# Case study: an antibody Fv against an ArsR/SmtB family repressor

The target is a metalloregulator of the ArsR/SmtB family from a Demequina species, a family of bacterial transcription factors that typically release DNA when they bind metal. The structures and outcomes below are all computed, not measured: they rest on a model's scoring of each interface, and whether any design really binds is unknown.

Target sequence: MDPELEAQLLTQERDARLWAALSHPARRAVLEWLDVGPATATDLAGSISARFGVRRSRASQHLRALAAAGLVRVIHDGSERWYAIADDAALPVARWLRDRGLISERGEGR

The binder is an antibody Fv, a heavy chain variable domain (H:) paired with a light chain variable domain (L:). Residues are numbered sequentially along each chain.

Starting design, VH and VL: VH: EVQLVQSGAEVKKPGASVKVSCKASGYDFTDDTIYWVRQAPGQGLEWIGEINLQINRKNFNEKFKSRATLTVDTSTSTAYLELSSLRSEDTAVYYCARRGRDTYWGQGTLVTVSS VL: DIQMTQSPSSLSASVGDRVTITCKASQNIEKFLAWFQQKPGKAPKGLIRSASILESGVPSRFSGSGSGTDFTLTISSLQPEDFATYYCQQFSFRSNTFGQGTKVEIK

In silico complex, binder last:
Amino acid sequence: MDPELEAQLLTQERDARLWAALSHPARRAVLEWLDVGPATATDLAGSISARFGVRRSRASQHLRALAAAGLVRVIHDGSERWYAIADDAALPVARWLRDRGLISERGEGR
Amino acid sequence: EVQLVQSGAEVKKPGASVKVSCKASGYDFTDDTIYWVRQAPGQGLEWIGEINLQINRKNFNEKFKSRATLTVDTSTSTAYLELSSLRSEDTAVYYCARRGRDTYWGQGTLVTVSS
Amino acid sequence: DIQMTQSPSSLSASVGDRVTITCKASQNIEKFLAWFQQKPGKAPKGLIRSASILESGVPSRFSGSGSGTDFTLTISSLQPEDFATYYCQQFSFRSNTFGQGTKVEIK
């Protein structure tokens, strides 16, 4: 297999997961919750389940989808799994939006 | 416009309790983290604890865990800090603050504990 | 507990100077660090969240950088209204801690 072709396909697949992950309101809510700091897998799944009326297994699927898209990182601290926002995870989305002129070059804190 | 308005100054004797209120306005209180910080005269900032309403979790500085109670009343958008078994070293300005995209602080509440 | 050490404890600078304040964490705190400004008799004011994100209404001469354990607040051109005490705060895990503060005095 051509290594350069394989890298292209993996990038396209990763980008597709990123867009799909951002499309769901429960997953966007998790990203907002994590903006103020990390949280445990248990607490996040509980909050998703309570706020969106879904079973714990579905809530866990949301967390796995965010991790698979590279939007969150899993940090092991003792016996607990913590989730945190991943650095620069949405750069492909931001770049695509900017290239289309869909977001301003001016900063929000001007 | 986001505002956090705290209750007025209190004077207490050692061994008493104090309850400081923090009324929030100008945003959705239920999707928030309210934390409490104090500052003794001439000293730096000291975190007491927080309530994360997004995930229904309270966290405390171990120093205060046995004496501090954090509560909220969502119907009035008001957070409360209660500190019991007061000592003279608890004399400080007590602040509530909101963590989010932007940080907002209450005006502070002076609690004086005098023997 | 995660300890936050600020340096320097104080400094004196002239209007127009570039001022740098550092904050070091005893453990990796990712980017879960905020910077605050406090003037005498006033509540603290938020400047920077998540190590580098400027809060609304904060002048662009303020900037933050770093991740992990080493963090920097920079004022590119000091103004008379910038003399104050500056604090870092970590909020990465179960507890929070503040640095001890850095007092900036204008000559």

The starting design, the first reference, has no reliable predicted placement on the target, so its contacts cannot be read residue by residue. Its loops offer a mix of aromatic side chains, such as L:F32, L:F91 and L:F93, and charged ones, such as H:R99, H:R101 and L:R94. Each mutant below is compared with the reference of the moment.

1. The mutant L:F32T/F93I changes one residue in CDR-L1 and one in CDR-L3. Predicted binding is reduced, and the reference stays. Both mutations remove an aromatic ring: threonine is small and partly polar, while isoleucine stays greasy but is no longer flat. Neither pose is reliable enough to show which loss matters, so the two cannot be separated.

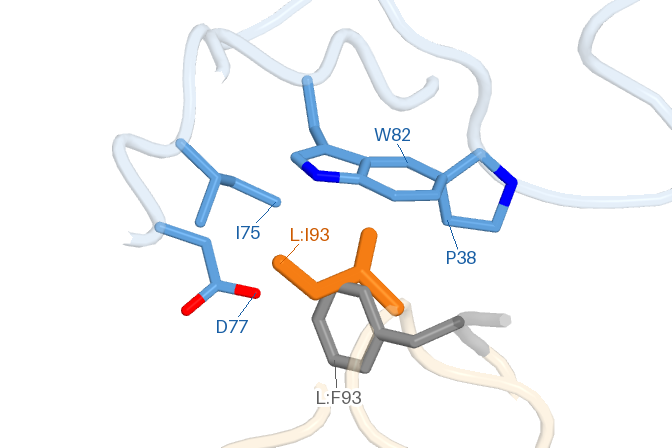
L:F93I near target P38, I75, D77 and W82, with the old side chain in gray, the new one orange and the target's residues blue. Here and below, any dashes link polar atoms that lie close in one sampled model; the text goes by what most predictions agree on, which may be fewer bonds.

2. The mutant L:F32H/F91S again pairs CDR-L1 with CDR-L3. The predicted effect is negative, and the reference is kept. Histidine is more polar than phenylalanine, and serine is far smaller, so the pair probably gives up nonpolar surface. With no dependable contacts before or after, that remains a guess from chemistry.

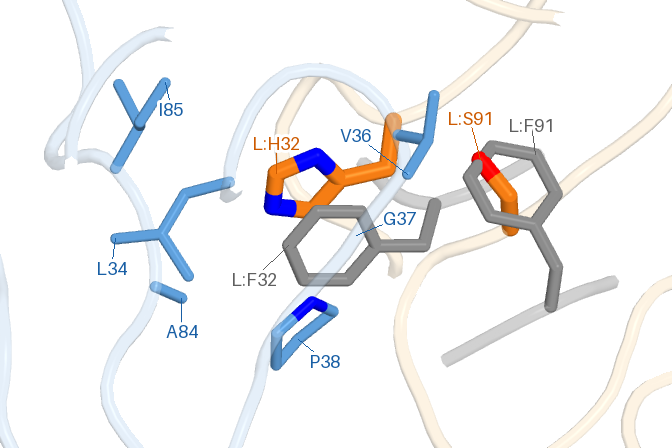
L:F32H and L:F91S near target L34, V36, G37, P38, A84 and I85.

3. The mutant L:F32L/R94M trades a ring for a branched chain in CDR-L1 and a positive charge for a neutral thioether in CDR-L3. It is expected to hurt, and neither mutation is carried forward. Both new side chains are nonpolar, so greasiness alone does not seem to be enough. The contacts are too uncertain to say more.

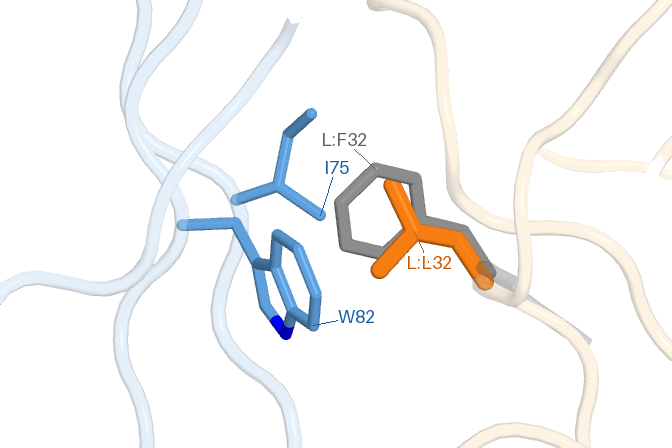
L:F32L near target I75 and W82, with the earlier binder laid onto the new pose.

4. The mutant L:F32L makes the CDR-L1 change alone. Predicted binding is reduced once more, and the reference is unchanged. This isolates the position: losing the phenylalanine is enough to do harm in the prediction, with L:R94 left in place. Leucine keeps the nonpolar character but not the aromatic ring, which is the likeliest reason.

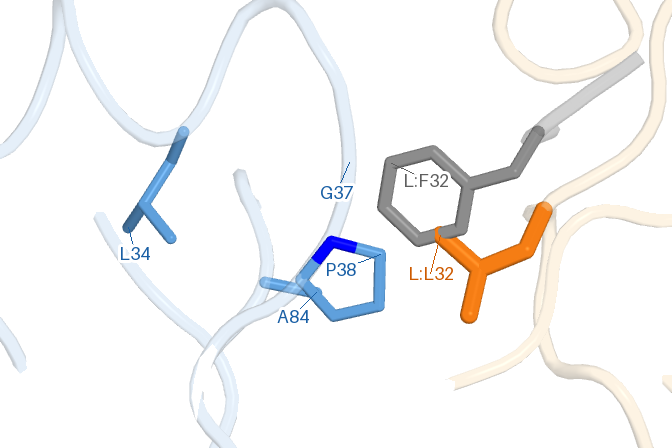
L:F32L near target L34, G37, P38 and A84.

5. The mutant L:F32V/R94M puts a still shorter aliphatic side chain in CDR-L1, alongside the methionine in CDR-L3. The predicted effect is negative, and the reference stands. Valine, like leucine, lacks the ring. The part played by L:R94M cannot be told apart here, and no reliable pose helps to settle it.

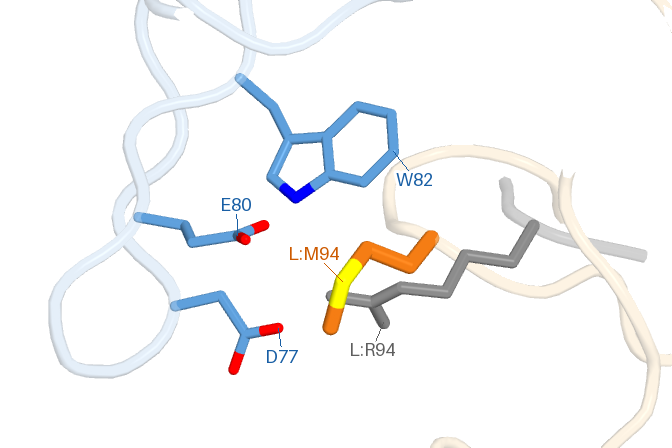
L:R94M near target D77, E80 and W82.

6. The mutant H:G100K gives CDR-H3 a long, positively charged side chain where there was none. Predicted binding is improved, and H:K100 is carried into the new reference. The lysine now comes close to target E32, though only lightly. A positive charge beside an acidic residue is a plausible source of the gain.

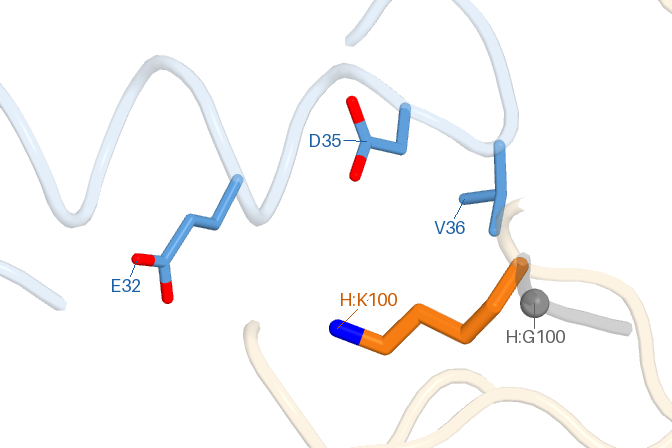
H:G100K near target E32, D35 and V36.

7. The mutant H:Q54M/L:F93R changes CDR-H2 and CDR-L3 together. It is expected to help, by a large margin, and both mutations join the reference. H:Q54 already touches target W33, and its backbone hydrogen-bonds to S47 and R51; H:M54 keeps all this and adds contact with V36. L:F93 rests on I75 and W82, whereas L:R93 keeps W82 and forms a salt bridge with D77. H:K100 also settles more firmly on E32. Added nonpolar contact and a new charge pair both fit the gain, but their shares are unknown.

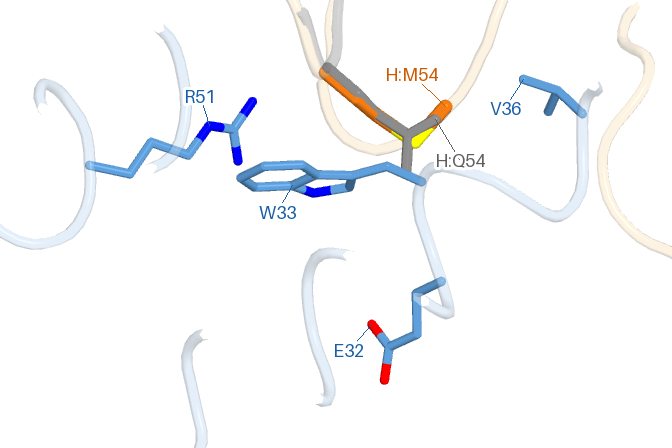
H:Q54M near target E32, W33, V36 and R51.

8. The mutant H:M54L/L:R93W revisits the same two positions. Predicted binding is greatly reduced, so H:M54 and L:R93 stay. H:L54 still meets W33 but loses V36 and its backbone hydrogen bonds to S47 and R51. L:W93 covers P38, I75 and W82, yet has no charge to pair with D77. H:K100 also loses E32. New contacts elsewhere, including a salt bridge from L:R49 to D35, do not appear to compensate.

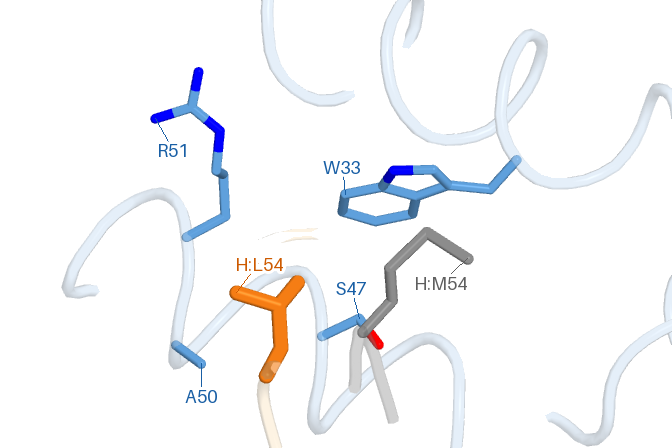
H:M54L near target W33, S47, A50 and R51, with the earlier binder laid onto the new pose.

9. The mutant L:K31M/R93N removes one positive charge from CDR-L1 and another from CDR-L3. The predicted effect is strongly negative, and the reference holds. In the reference, L:K31 forms a salt bridge with target D87 and L:R93 one with D77. Neither replacement can form such a bond, and neither position has a dependable contact afterward. Lost charge pairing is the probable cause, though the two sites cannot be weighed separately.

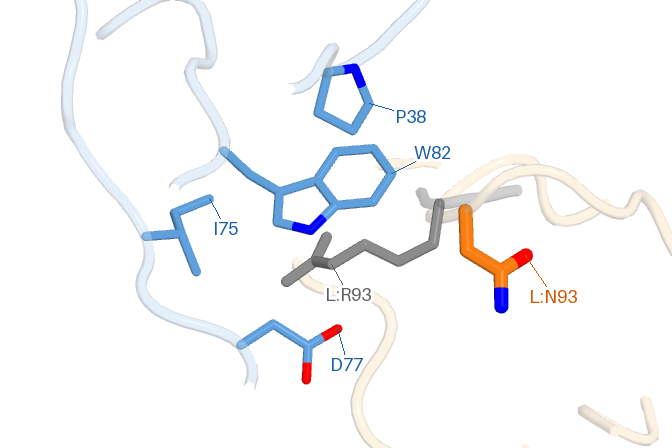
L:R93N near target P38, I75, D77 and W82.

10. The mutant H:M54L/L:F91W combines the CDR-H2 leucine with a larger ring in CDR-L3. It is expected to hurt badly, and the reference is retained. H:L54 again loses V36 and its backbone hydrogen bonds, and H:K100 again leaves E32. L:F91 sits against V36 and G37, while L:W91 makes only slight contact with V36 and P38. The extra bulk may fit poorly, but the paired mutation prevents a firm assignment.

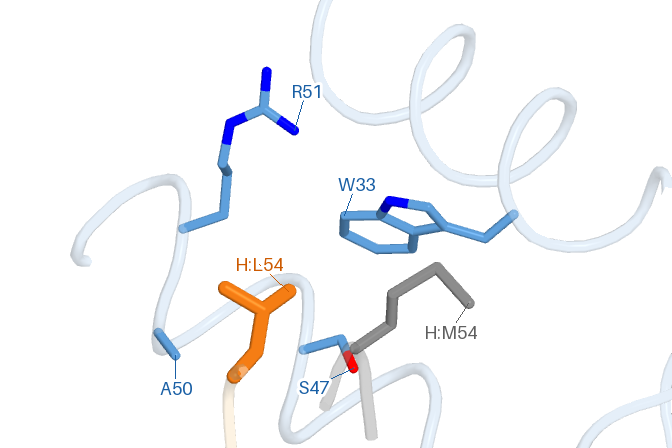
H:M54L near target W33, S47, A50 and R51, with the earlier binder laid onto the new pose.

11. The mutant H:D32T/L:R93Y changes CDR-H1 and CDR-L3. Predicted binding is reduced, and neither mutation is kept. H:D32 only grazes V36, and H:T32 has no lasting contact. L:Y93 touches P38 and W82 but gives up the salt bridge with D77, the more telling loss on simple charge grounds. H:K100 shifts too, gaining a salt bridge with E32 while losing contact with D35.

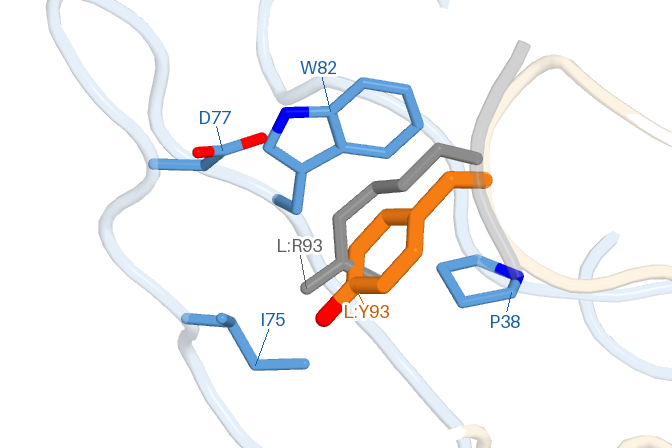
L:R93Y near target P38, I75, D77 and W82.

12. The mutant H:N52Q/L:R94V alters CDR-H2 and CDR-L3. The predicted effect is negative and large, and the reference remains. H:N52 brushes V36, a contact H:Q52 does not hold. L:R94 lies on W82 and forms a salt bridge with E80; valine keeps the first and, being uncharged, loses the second. Contacts from H:M54, H:R99 and H:K100 are lost as well, so the damage is not local to one site.

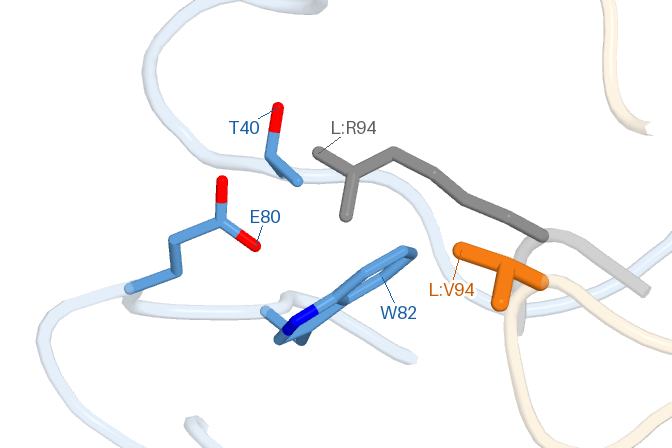
L:R94V near target T40, E80 and W82.

13. The mutant H:D32A/L:I53T shortens a CDR-H1 side chain and makes a CDR-L2 side chain more polar. Predicted binding is improved, and both mutations enter the reference. Their own contacts do not explain it: H:A32 grazes V36 just as H:D32 did, and L:53 has no steady contact either way. The visible change is in CDR-H3, where H:K100 gains a salt bridge with D35 and H:R99 a hydrogen bond to the backbone of V36. What prompts this shift is unclear.

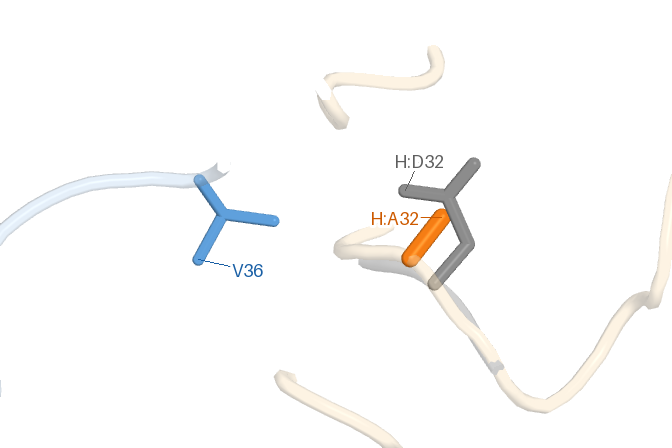
H:D32A near target V36.

14. The mutant L:E30Y/R94F places aromatic rings in CDR-L1 and CDR-L3. It is expected to hurt, and the reference is kept. L:E30 rests on I75, and L:Y30 adds R73. L:F94 touches T40, E80 and W82 but cannot form the salt bridge that L:R94 makes with E80. More surface contact without that charge pair seems a poor exchange, though the mutations came together.

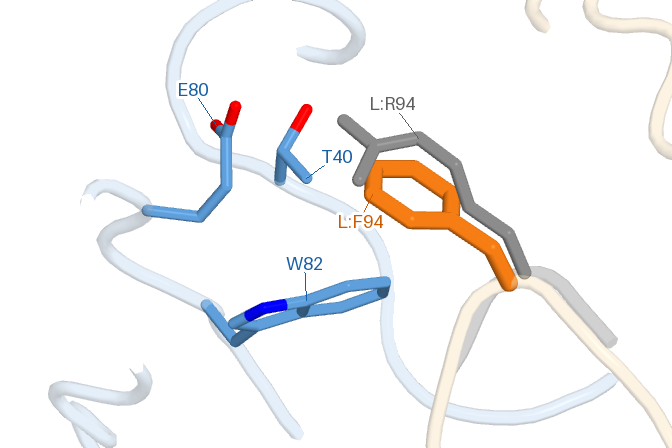
L:R94F near target T40, E80 and W82.

15. The mutant H:R57K/L:F91Y makes two conservative changes, in CDR-H2 and CDR-L3. Predicted binding is essentially unchanged, and the reference is not replaced. H:K57 keeps the salt bridge with D43, as expected when one positive charge replaces another. L:Y91 stays against G37, as L:F91 did. A backbone hydrogen bond from H:L53 to R51 disappears, while H:I55 gains contact with W33.

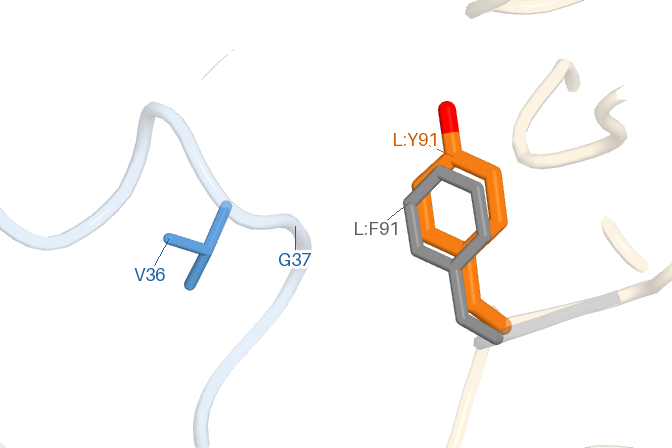
L:F91Y near target V36 and G37.

16. The mutant L:F91Y tests the CDR-L3 change alone. Predicted binding is again about level with the reference, which stays. Tyrosine keeps the ring and the contact with G37, and its added hydroxyl brings no evident new partner. This position therefore appears to tolerate either residue.

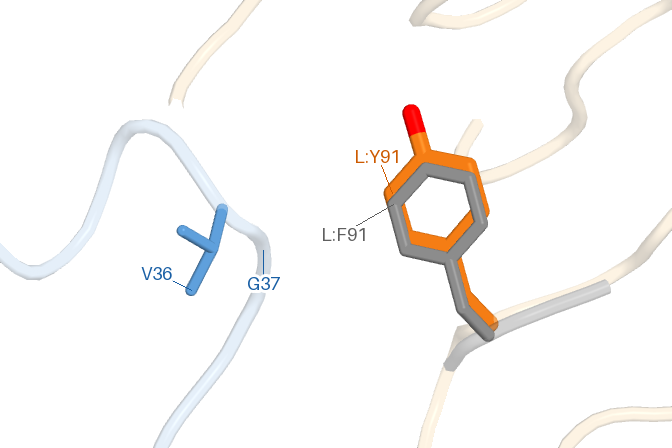
L:F91Y near target V36 and G37.

17. The mutant L:F32L/S92R returns to CDR-L1 and adds a positive charge in CDR-L3. The predicted effect is negative, and the reference stands. L:F32 spans G37, P38 and A84, whereas L:L32 reaches only P38. L:R92 makes slight contact with P38 and finds no acidic partner. H:K100 also loses D35. The smaller nonpolar contact at L:32 agrees with the earlier result for L:F32L alone.

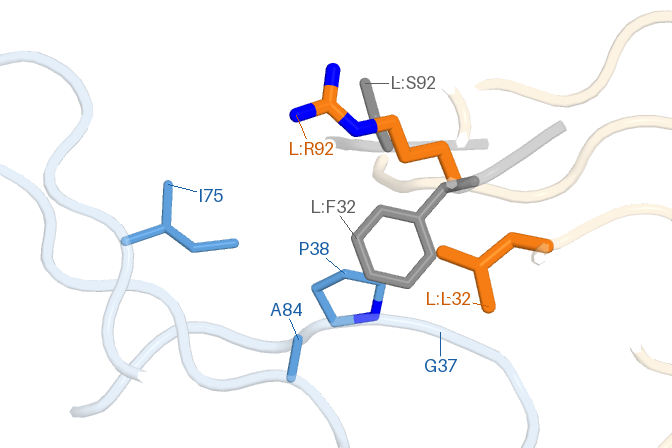
L:F32L and L:S92R near target G37, P38, I75 and A84.

The best design overall is the mutant from trial 13. It carries H:D32A, H:Q54M, H:G100K, L:I53T and L:F93R, and its predicted binding is far better than that of the starting design.

Final design, VH and VL: VH: EVQLVQSGAEVKKPGASVKVSCKASGYDFTDATIYWVRQAPGQGLEWIGEINLMINRKNFNEKFKSRATLTVDTSTSTAYLELSSLRSEDTAVYYCARRKRDTYWGQGTLVTVSS VL: DIQMTQSPSSLSASVGDRVTITCKASQNIEKFLAWFQQKPGKAPKGLIRSASTLESGVPSRFSGSGSGTDFTLTISSLQPEDFATYYCQQFSRRSNTFGQGTKVEIK

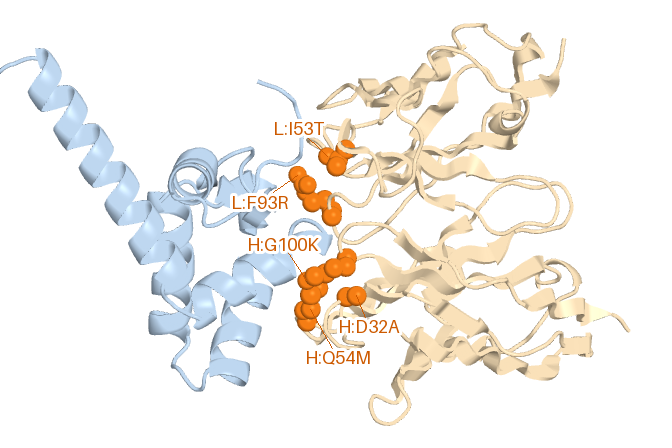
The whole final complex, with the target pale blue, the binder pale orange and the side chains that differ from the start shown as orange spheres.

What this target wants, as far as the predictions show, is positive charge set around a nonpolar core. On the heavy chain, H:K100 and H:R101 pair with the acidic D35, and H:R57 pairs with D43, where lysine also seems acceptable. On the light chain, L:K31 pairs with D87, L:R93 with D77 and L:R94 with E80. The predictions favor keeping these charges: every neutral replacement of them tried at L:31, L:93 or L:94 accompanies a loss, though always alongside another mutation.

The nonpolar core needs particular shapes. L:F32 is the best-supported position, since leucine there is predicted to hurt on its own, and threonine, histidine and valine each appear only in paired mutants that lose. L:91 accepts phenylalanine or tyrosine; tryptophan and serine appear only in mutants that lose. At H:54, methionine is favored over leucine, which twice coincides with lost backbone hydrogen bonds, again in paired mutants.

What the predictions advise against is swapping a paired arginine for a greasy side chain and, less certainly, adding charge where no acidic partner waits. Negative charge near E32 also deserves caution: H:D31 still lies close to it, an untested site where a neutral residue might be expected to help.